Biochemist: The target is an actinomycete RelE/ParE family toxin from a type II toxin-antitoxin system: MTPKKGLVARPLKSSEFAIEHVTSQAVTGWRDIVATQKSSAADAWNRLTKAPNQSDPKCHQLKGQLATIVRDGVEHDQWQYELSGGARIWFYIEGGTVKIVHVFTRHPNQTK
The starting nanobody, numbered sequentially along its chain: EVQLVESGGGLVQAGGSLRLSCVASGITISGHLLAWYRQPPGNERDWVATIKDSDAEYADSVKGRFTVSRDNAKNTLYLQMNSLEPEDTATYYCWDADADIWGQGTLVTVSS

Modelled complex:
């Protein structure tokens, strides 16, 4: 069987984090930002694979009760990454993998 | 069987109020990350509000008018909608991010 030709995926370095969607909303939300905000989605991917757990204005642990999430009985720190244009990704980290829970595909301020 | 069932939708005049309910069965929603989304006629599903325990986030278009809350004893998520506008017309859905389950929706129509 001849191997299929196609786009070449970006490999990850051994020091980089994998990214997974863990909800159906995250699947559709990620697809939508890739389709509508390609450069910002690429920036998000690059940041999340390299330094998802370093605090700065774009990427930080949420506050209050939102600072944690419980998945399958296990408590994790819940983080936010903010894209250019105001879209946001909520995620936690487990075993070297970024687990995307919630992707806000539409800027909350619709008036710009 | 696990399901979420929304109710409380209907026709209301602009400036009016409605309270939506989302009753969970087959799962306990206490401690879960929960959200409301809405789908205007002919449009994509838009984020409205997210809550975990007592901490909530809102889309800018509804901030100050809508309040999300929960009653763990009744296993129910609520959305109080005040100062309704015609642009709030949509089918409203609840989502449990932890269980990755959506309700079937309740229609809200706001007439001018």
């Amino acid at each position: 069987m001849t191997p299929k030709k196609g786009l070449v995926a970006r490999p990850l370095k051994s020091s980089e984090f994998a990214i997974e969607h863990v909800t159906s909303q995250a699947v559709t939300g990620w697809r939508d930002i890739v389709a509508t905000q390609k450069s910002s989605a690429a920036d998000a991917w690059n940041r999340l694979t390299k330094a998802p757990n370093q605090s700065d204005p774009k990427c930080h642990q949420l506050k209050g009760q939102l600072a944690t999430i419980v998945r399958d009985g296990v408590e994790h720190d819940q983080w936010q990454y903010e894209l250019s244009g105001g879209a946001r990704i909520w995620f936690y980290i487990e075993g070297g993998t970024v687990k995307i829970v919630h992707v806000f595909t539409r800027h909350p301020n619709q008036t710009k | 069987e696990v399901q979420l069932v929304e109710s409380g939708g209907g026709l209301v005049q602009a400036g009016g109020s409605l309270r939506l309910s989302c009753v969970a069965s087959g799962i306990t929603i206490s401690g879960h990350l929960l959200a409301w989304y809405r789908q205007p006629p002919g449009n994509e599903r838009d984020w409205v509000a997210t809550i975990k325990d007592s901490d909530a986030e809102y889309a800018d278009s509804v901030k100050g008018r809508f309040t999300v809350s929960r009653d763990n004893a009744k296993n129910t998520l609520y959305l109080q909608m005040n100062s309704l506008e015609p642009e709030d017309t949509a089918t409203y859905y609840c989502w449990d991010a932890d269980a990755d389950i959506w309700g079937q929706g309740t229609l809200v129509t706001v007439s001018s």
Where does it sit?

Structural biologist: Across target strands bearing Thr68, Arg71, Arg88, Trp90, His102 and Phe104, and against helical Ser24, Gln25 and Gln65. Its three CDR loops and framework all make contact. Every structure and change in binding here is computed, not measured.

Biochemist: The first trial is S54T+A97I. The binder's Ser54, in CDR2, grazes the target's Gln65, and Ala97, in CDR3, hydrogen-bonds through its backbone to Arg71. Is predicted binding stronger or weaker?

Structural biologist: Stronger, so this becomes the baseline, the design that later mutations build on. Thr54 still grazes Gln65, while Ile97 keeps the backbone bond and adds packing on the target's His102. That packing may help, but neither mutation is tested alone.

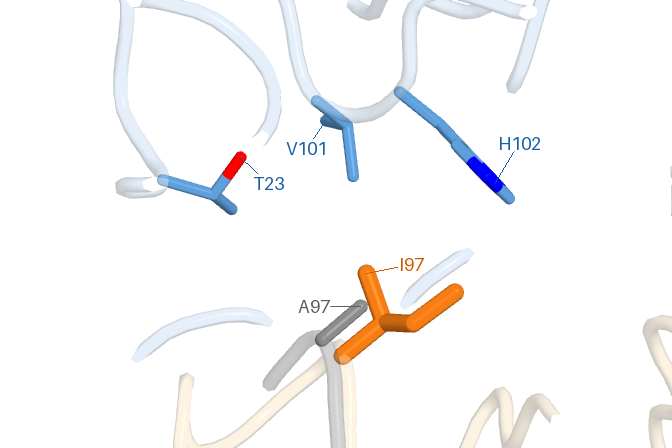
A97I near Thr23, Val101 and His102, with the old side chain gray, the new one orange and target residues blue. Throughout, dashed lines are the polar contacts of just the one model drawn; the description keeps to bonds found in a majority of the models.

Biochemist: Take I51Y+D53A in CDR2. Ile51 has no steady target contact, and Asp53 rests against Gln65. Tighter, looser or the same in the model?

Structural biologist: About the same, so the baseline stays. Tyr51 finds no steady partner and Ala53 still meets Gln65, suggesting that contact needs no charge. Ile97 loses its His102 packing.

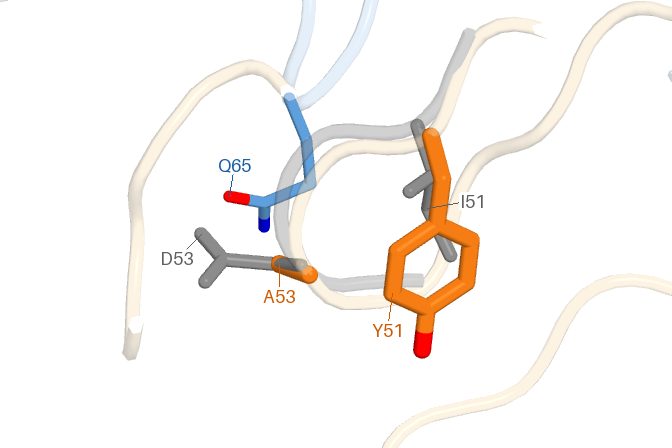
I51Y and D53A with the target's Gln65.

Biochemist: What about D53E+I97V? Asp53 touches Gln65, while Ile97 touches His102 and bonds to Arg71. A predicted upgrade or downgrade?

Structural biologist: An upgrade, and both carry forward. Glu53 stays against Gln65, and Val97 keeps the backbone bond without touching His102. That packing therefore looks dispensable, though the contacts don't explain the gain.

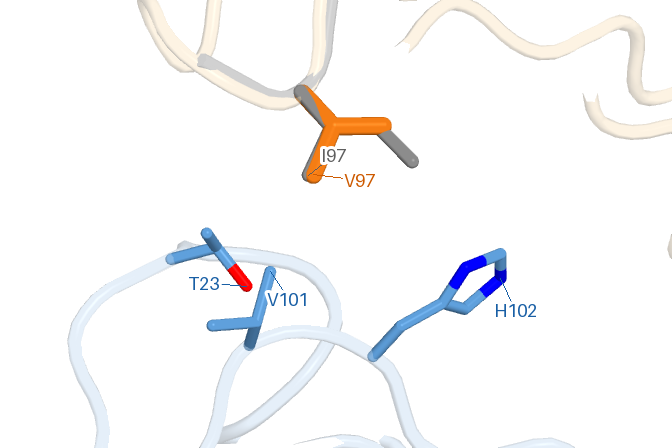
I97V beside the target's Thr23, Val101 and His102.

Biochemist: Now L33H+K52L. Leu33, in CDR1, lies against the target's Trp90. Lys52, in CDR2, touches Gln65 and hydrogen-bonds to Thr68, including its backbone. Is modelled binding stronger or weaker?

Structural biologist: Far weaker, with no reliable pose. Leucine cannot donate lysine's side-chain hydrogen bonds, and histidine puts a polar ring at a hydrophobic contact. Either could be responsible.

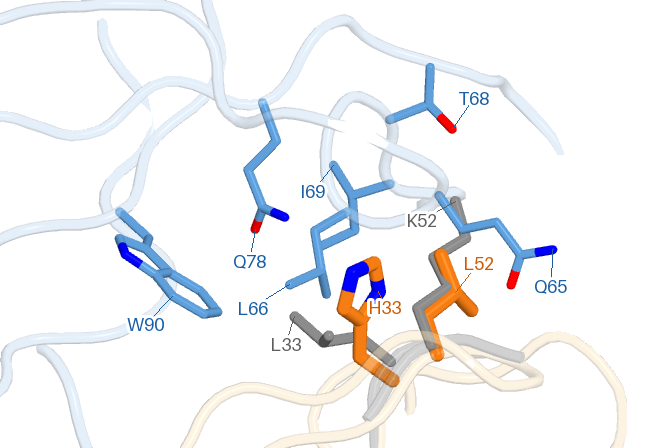
L33H and K52L among the target's Gln65, Leu66, Thr68, Ile69, Gln78 and Trp90.

Biochemist: In E57W+W95S, CDR2's Glu57 starts out salt-bridged to Arg88 and touching Trp90, and CDR3's Trp95 lies against Thr23, Gln25 and His102. What's the predicted verdict?

Structural biologist: Far looser; the model settles on no convincing complex. The pair removes both a complementary charge and a broad aromatic surface, and we can't apportion the damage.

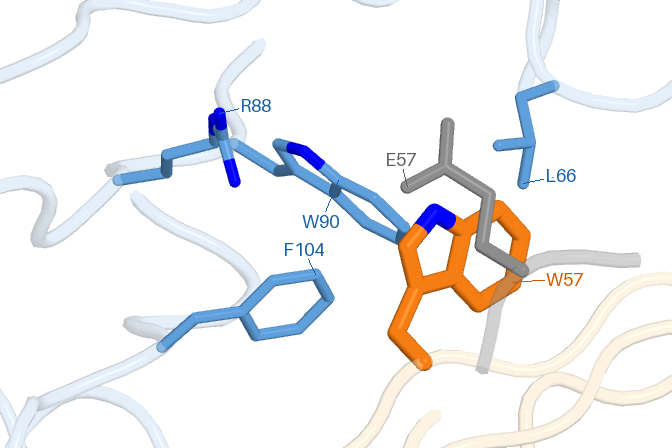
E57W with the target's Leu66, Arg88, Trp90 and Phe104.

Biochemist: Consider D100W. Asp100, in CDR3, touches the target's Thr23 and hydrogen-bonds to Ser24, including its backbone. Upgrade or downgrade, as computed?

Structural biologist: A large downgrade, without a trustworthy pose. A short carboxylate suits the hydrogen-bond donors around Ser24. Tryptophan cannot accept those bonds and may be too bulky.

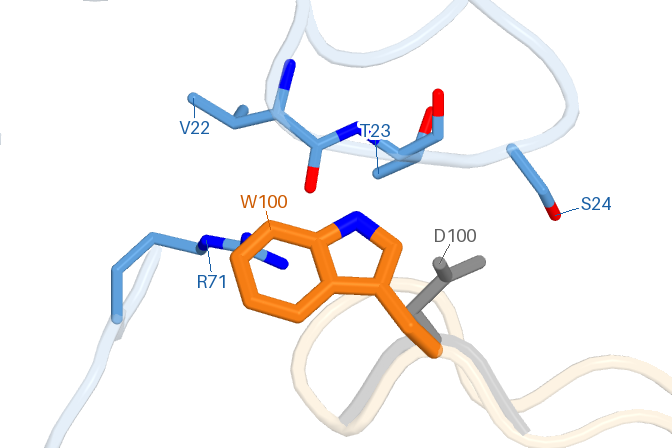
D100W overlaid on the baseline pose, near the target's Val22, Thr23, Ser24 and Arg71.

Biochemist: And D100E, at that same contact with Thr23 and Ser24? Stronger or weaker predicted binding?

Structural biologist: Weaker. Glu100 forms a salt bridge with Arg71 but gives up Thr23 and Ser24. The binder's Asp98 also loses its bond to Arg71, and Trp102 its bond to Ser24. One extra methylene apparently redirects the charge and disturbs the network.

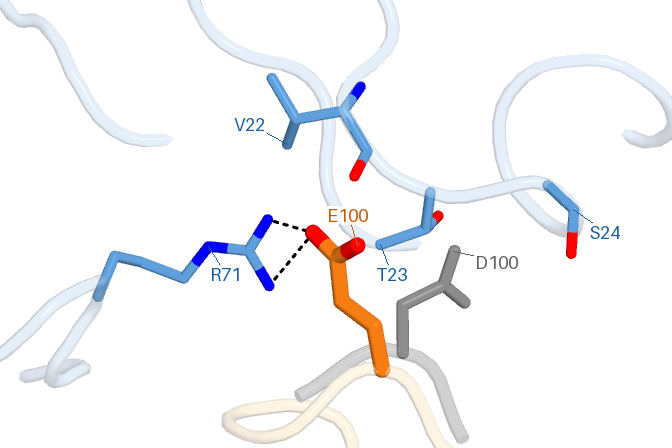
D100E with the target's Val22, Thr23, Ser24 and Arg71.

Biochemist: Then T54E+D98K. Thr54 only brushes Gln65, and Asp98, in CDR3, bonds through its backbone to Arg71. Does the model call it tighter, looser or the same?

Structural biologist: Looser. Glu54 remains peripheral, while Lys98 keeps the backbone bond and leans on the target's Val70. Positive charge near Arg71 may be unwelcome, though Glu54 could contribute.

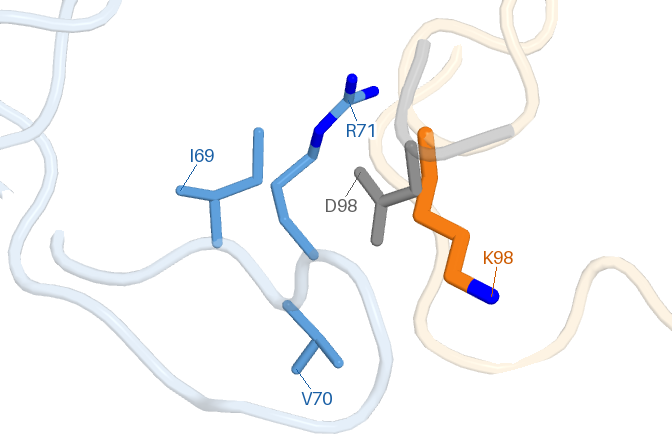
D98K beside the target's Ile69, Val70 and Arg71.

Biochemist: D98R changes that Arg71-bonded aspartate alone. Is it a predicted upgrade or downgrade?

Structural biologist: A downgrade. Like lysine, Arg98 retains the bond and touches Val70. The added contact seems not to repay placing a long, charged side chain here.

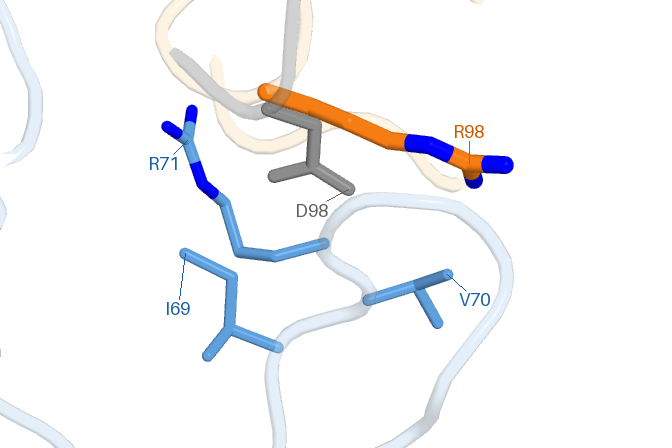
D98R beside the target's Ile69, Val70 and Arg71.

Biochemist: Try K52A+V97A. Lys52 contacts Gln65 and Thr68, and Val97 makes the backbone bond to Arg71. Stronger or weaker in the prediction?

Structural biologist: Far weaker, and no dependable pose emerges. The starting design docks with Ala97, so losing lysine's hydrogen bonds is the likelier cause, though it isn't isolated.

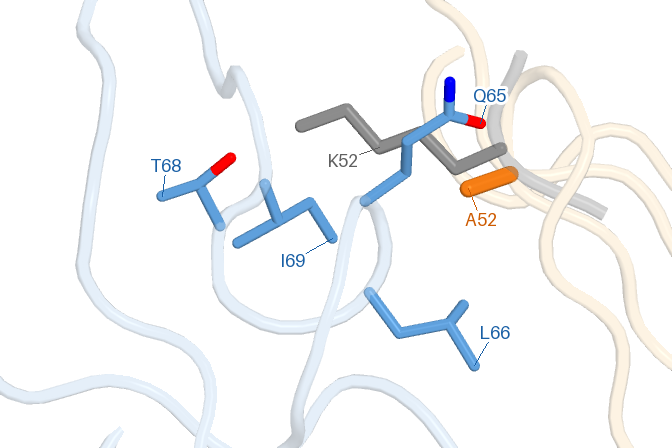
K52A with the target's Gln65, Leu66, Thr68 and Ile69.

Biochemist: How about L33M+D100Y? Leu33 meets Trp90, and Asp100 meets Thr23 and Ser24. What's the computed verdict?

Structural biologist: Far looser, with the placement uncertain. Tyrosine probably repeats tryptophan's problem, putting a ring where a short hydrogen-bond acceptor fits. Met33's own effect is unknown.

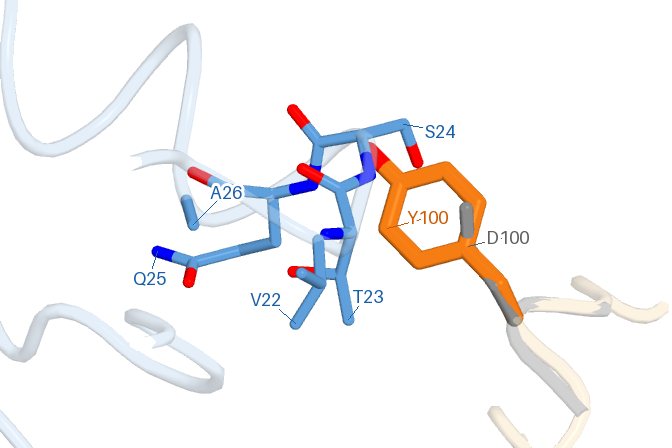
D100Y overlaid on the baseline pose, near the target's Val22, Thr23, Ser24, Gln25 and Ala26.

Biochemist: Now D98S, where aspartate contacts Arg71 only through its backbone. Upgrade or downgrade for modelled binding?

Structural biologist: A large upgrade, and the new baseline. Ser98 keeps that bond and adds one to Val70's backbone, while the binder's Leu33 gains contact with Ile69. A small, neutral hydroxyl seems well suited to lying close against this strand.

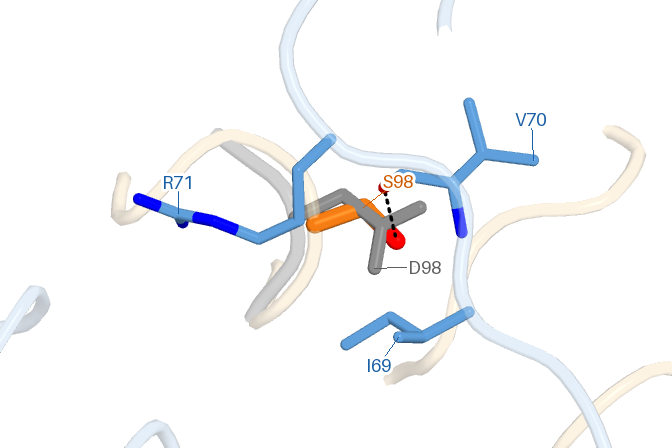
D98S beside the target's Ile69, Val70 and Arg71.

Biochemist: S98E replaces that serine, with its bonds to Val70 and Arg71. Is binding expected to be stronger or weaker?

Structural biologist: Weaker. Glu98 makes both bonds and touches Ile69 and Val70, but Leu33 loses Ile69 and Lys52 loses a bond to Gln65's backbone. So the Val70 bond alone isn't enough. Serine's small size and neutrality probably matter too.

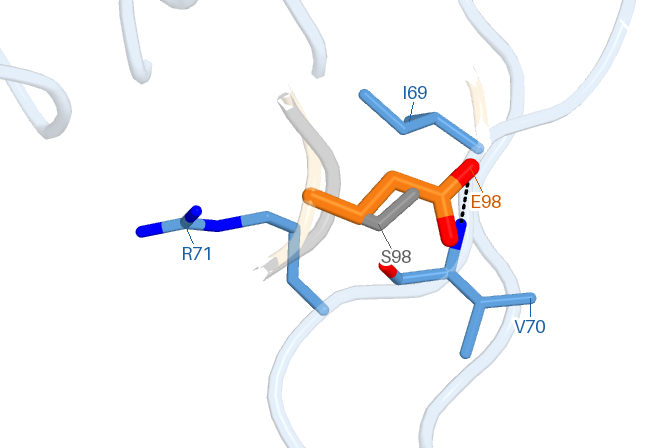
S98E beside the target's Ile69, Val70 and Arg71.

Biochemist: Take K52H+S98D. Lys52 touches and hydrogen-bonds to both Gln65 and Thr68, and Ser98 bonds to Val70 and Arg71. Tighter, looser or the same by prediction?

Structural biologist: Far looser. His52 retains Gln65 but loses Thr68, and Asp98 loses Val70. New bonds from the binder's Thr54 and Asp55 to Gln65 don't compensate. Aspartate already trails serine at 98, and histidine's shorter reach may add to the cost.

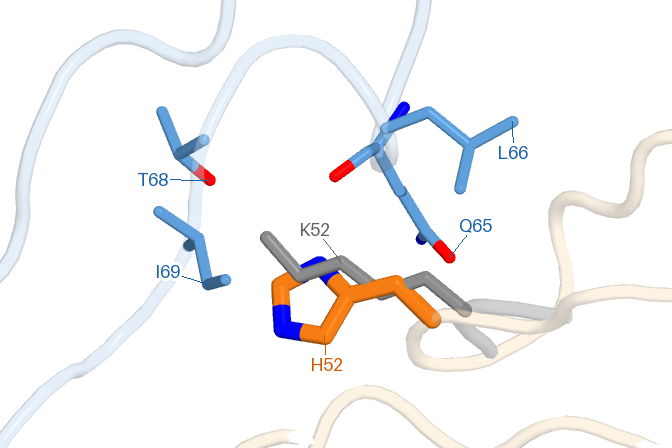
K52H with the target's Gln65, Leu66, Thr68 and Ile69.

Biochemist: What of D55Y+S98R? Asp55, in CDR2, touches Gln65 and bonds to its backbone, while Ser98 holds Val70 and Arg71. A predicted upgrade or downgrade?

Structural biologist: A large downgrade. Tyr55 touches Gln65 and Leu66, now bonding to Gln65 through its own backbone. Arg98 keeps both bonds, but Leu33 loses Ile69 and Lys52's packing shifts from Gln65 to Leu66. Arginine is already disfavored at 98, so tyrosine's share is unclear.

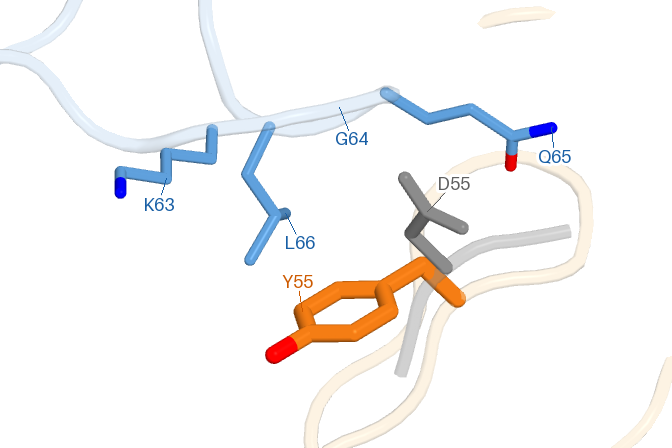
D55Y with the target's Lys63, Gly64, Gln65 and Leu66.

Biochemist: Consider G31M+L33V in CDR1. Gly31 skims Val70, and Leu33 rests on Ile69 and Trp90. Stronger or weaker, as modelled?

Structural biologist: Neither; about equal, so the baseline stays. Met31 only skims Gln65 and Val70. Val33 keeps Ile69 and trades Trp90 for Leu66, perhaps because one hydrophobic contact substitutes for another.

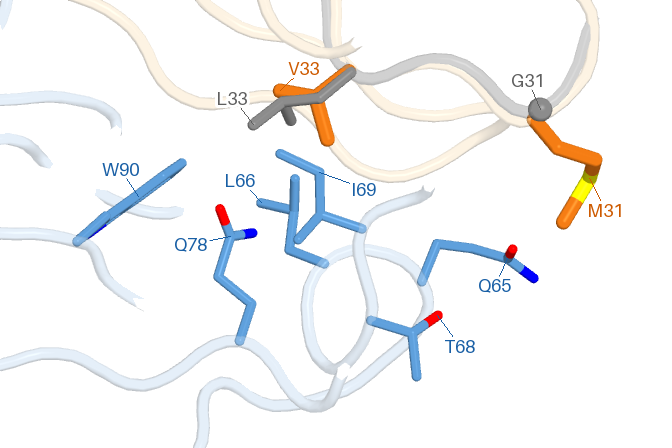
G31M and L33V with the target's Gln65, Leu66, Thr68, Ile69, Gln78 and Trp90.

Biochemist: Which design is best overall?

Structural biologist: The one carrying D53E+S54T+A97V+D98S, with a confidently modelled interface and far stronger predicted binding than the start: EVQLVESGGGLVQAGGSLRLSCVASGITISGHLLAWYRQPPGNERDWVATIKETDAEYADSVKGRFTVSRDNAKNTLYLQMNSLEPEDTATYYCWDVSADIWGQGTLVTVSS

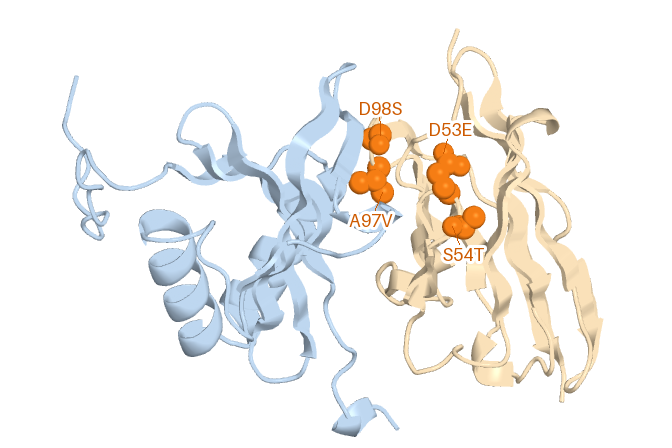
The whole final complex, with the target pale blue, the binder pale orange and side chains that differ from the start as orange spheres.

Biochemist: So what does this target want from a binder?

Structural biologist: The predictions favor small, neutral Ser98 against the target's Val70, with the backbones of binder residues 97 and 98 bonding to Arg71. They also favor short, acidic Asp100 at Ser24. Single mutations support both side-chain preferences.

Paired mutations suggest keeping Lys52's long hydrogen-bond donor for Gln65 and Thr68, Glu57's charge for Arg88, Trp95's ring against Thr23, Gln25 and His102, and an aliphatic residue at 33 near Ile69. The framework's contacts go untested, including Tyr37 with Gln25 and His102, Trp47 with Phe104, and Asp60 with Arg106. Binder positions 31, 51 and 53 appear more tolerant.

The predictions argue against charged side chains at 98, longer or aromatic ones at 100, and replacing Lys52. They also caution against adding a contact at the expense of existing hydrogen bonds.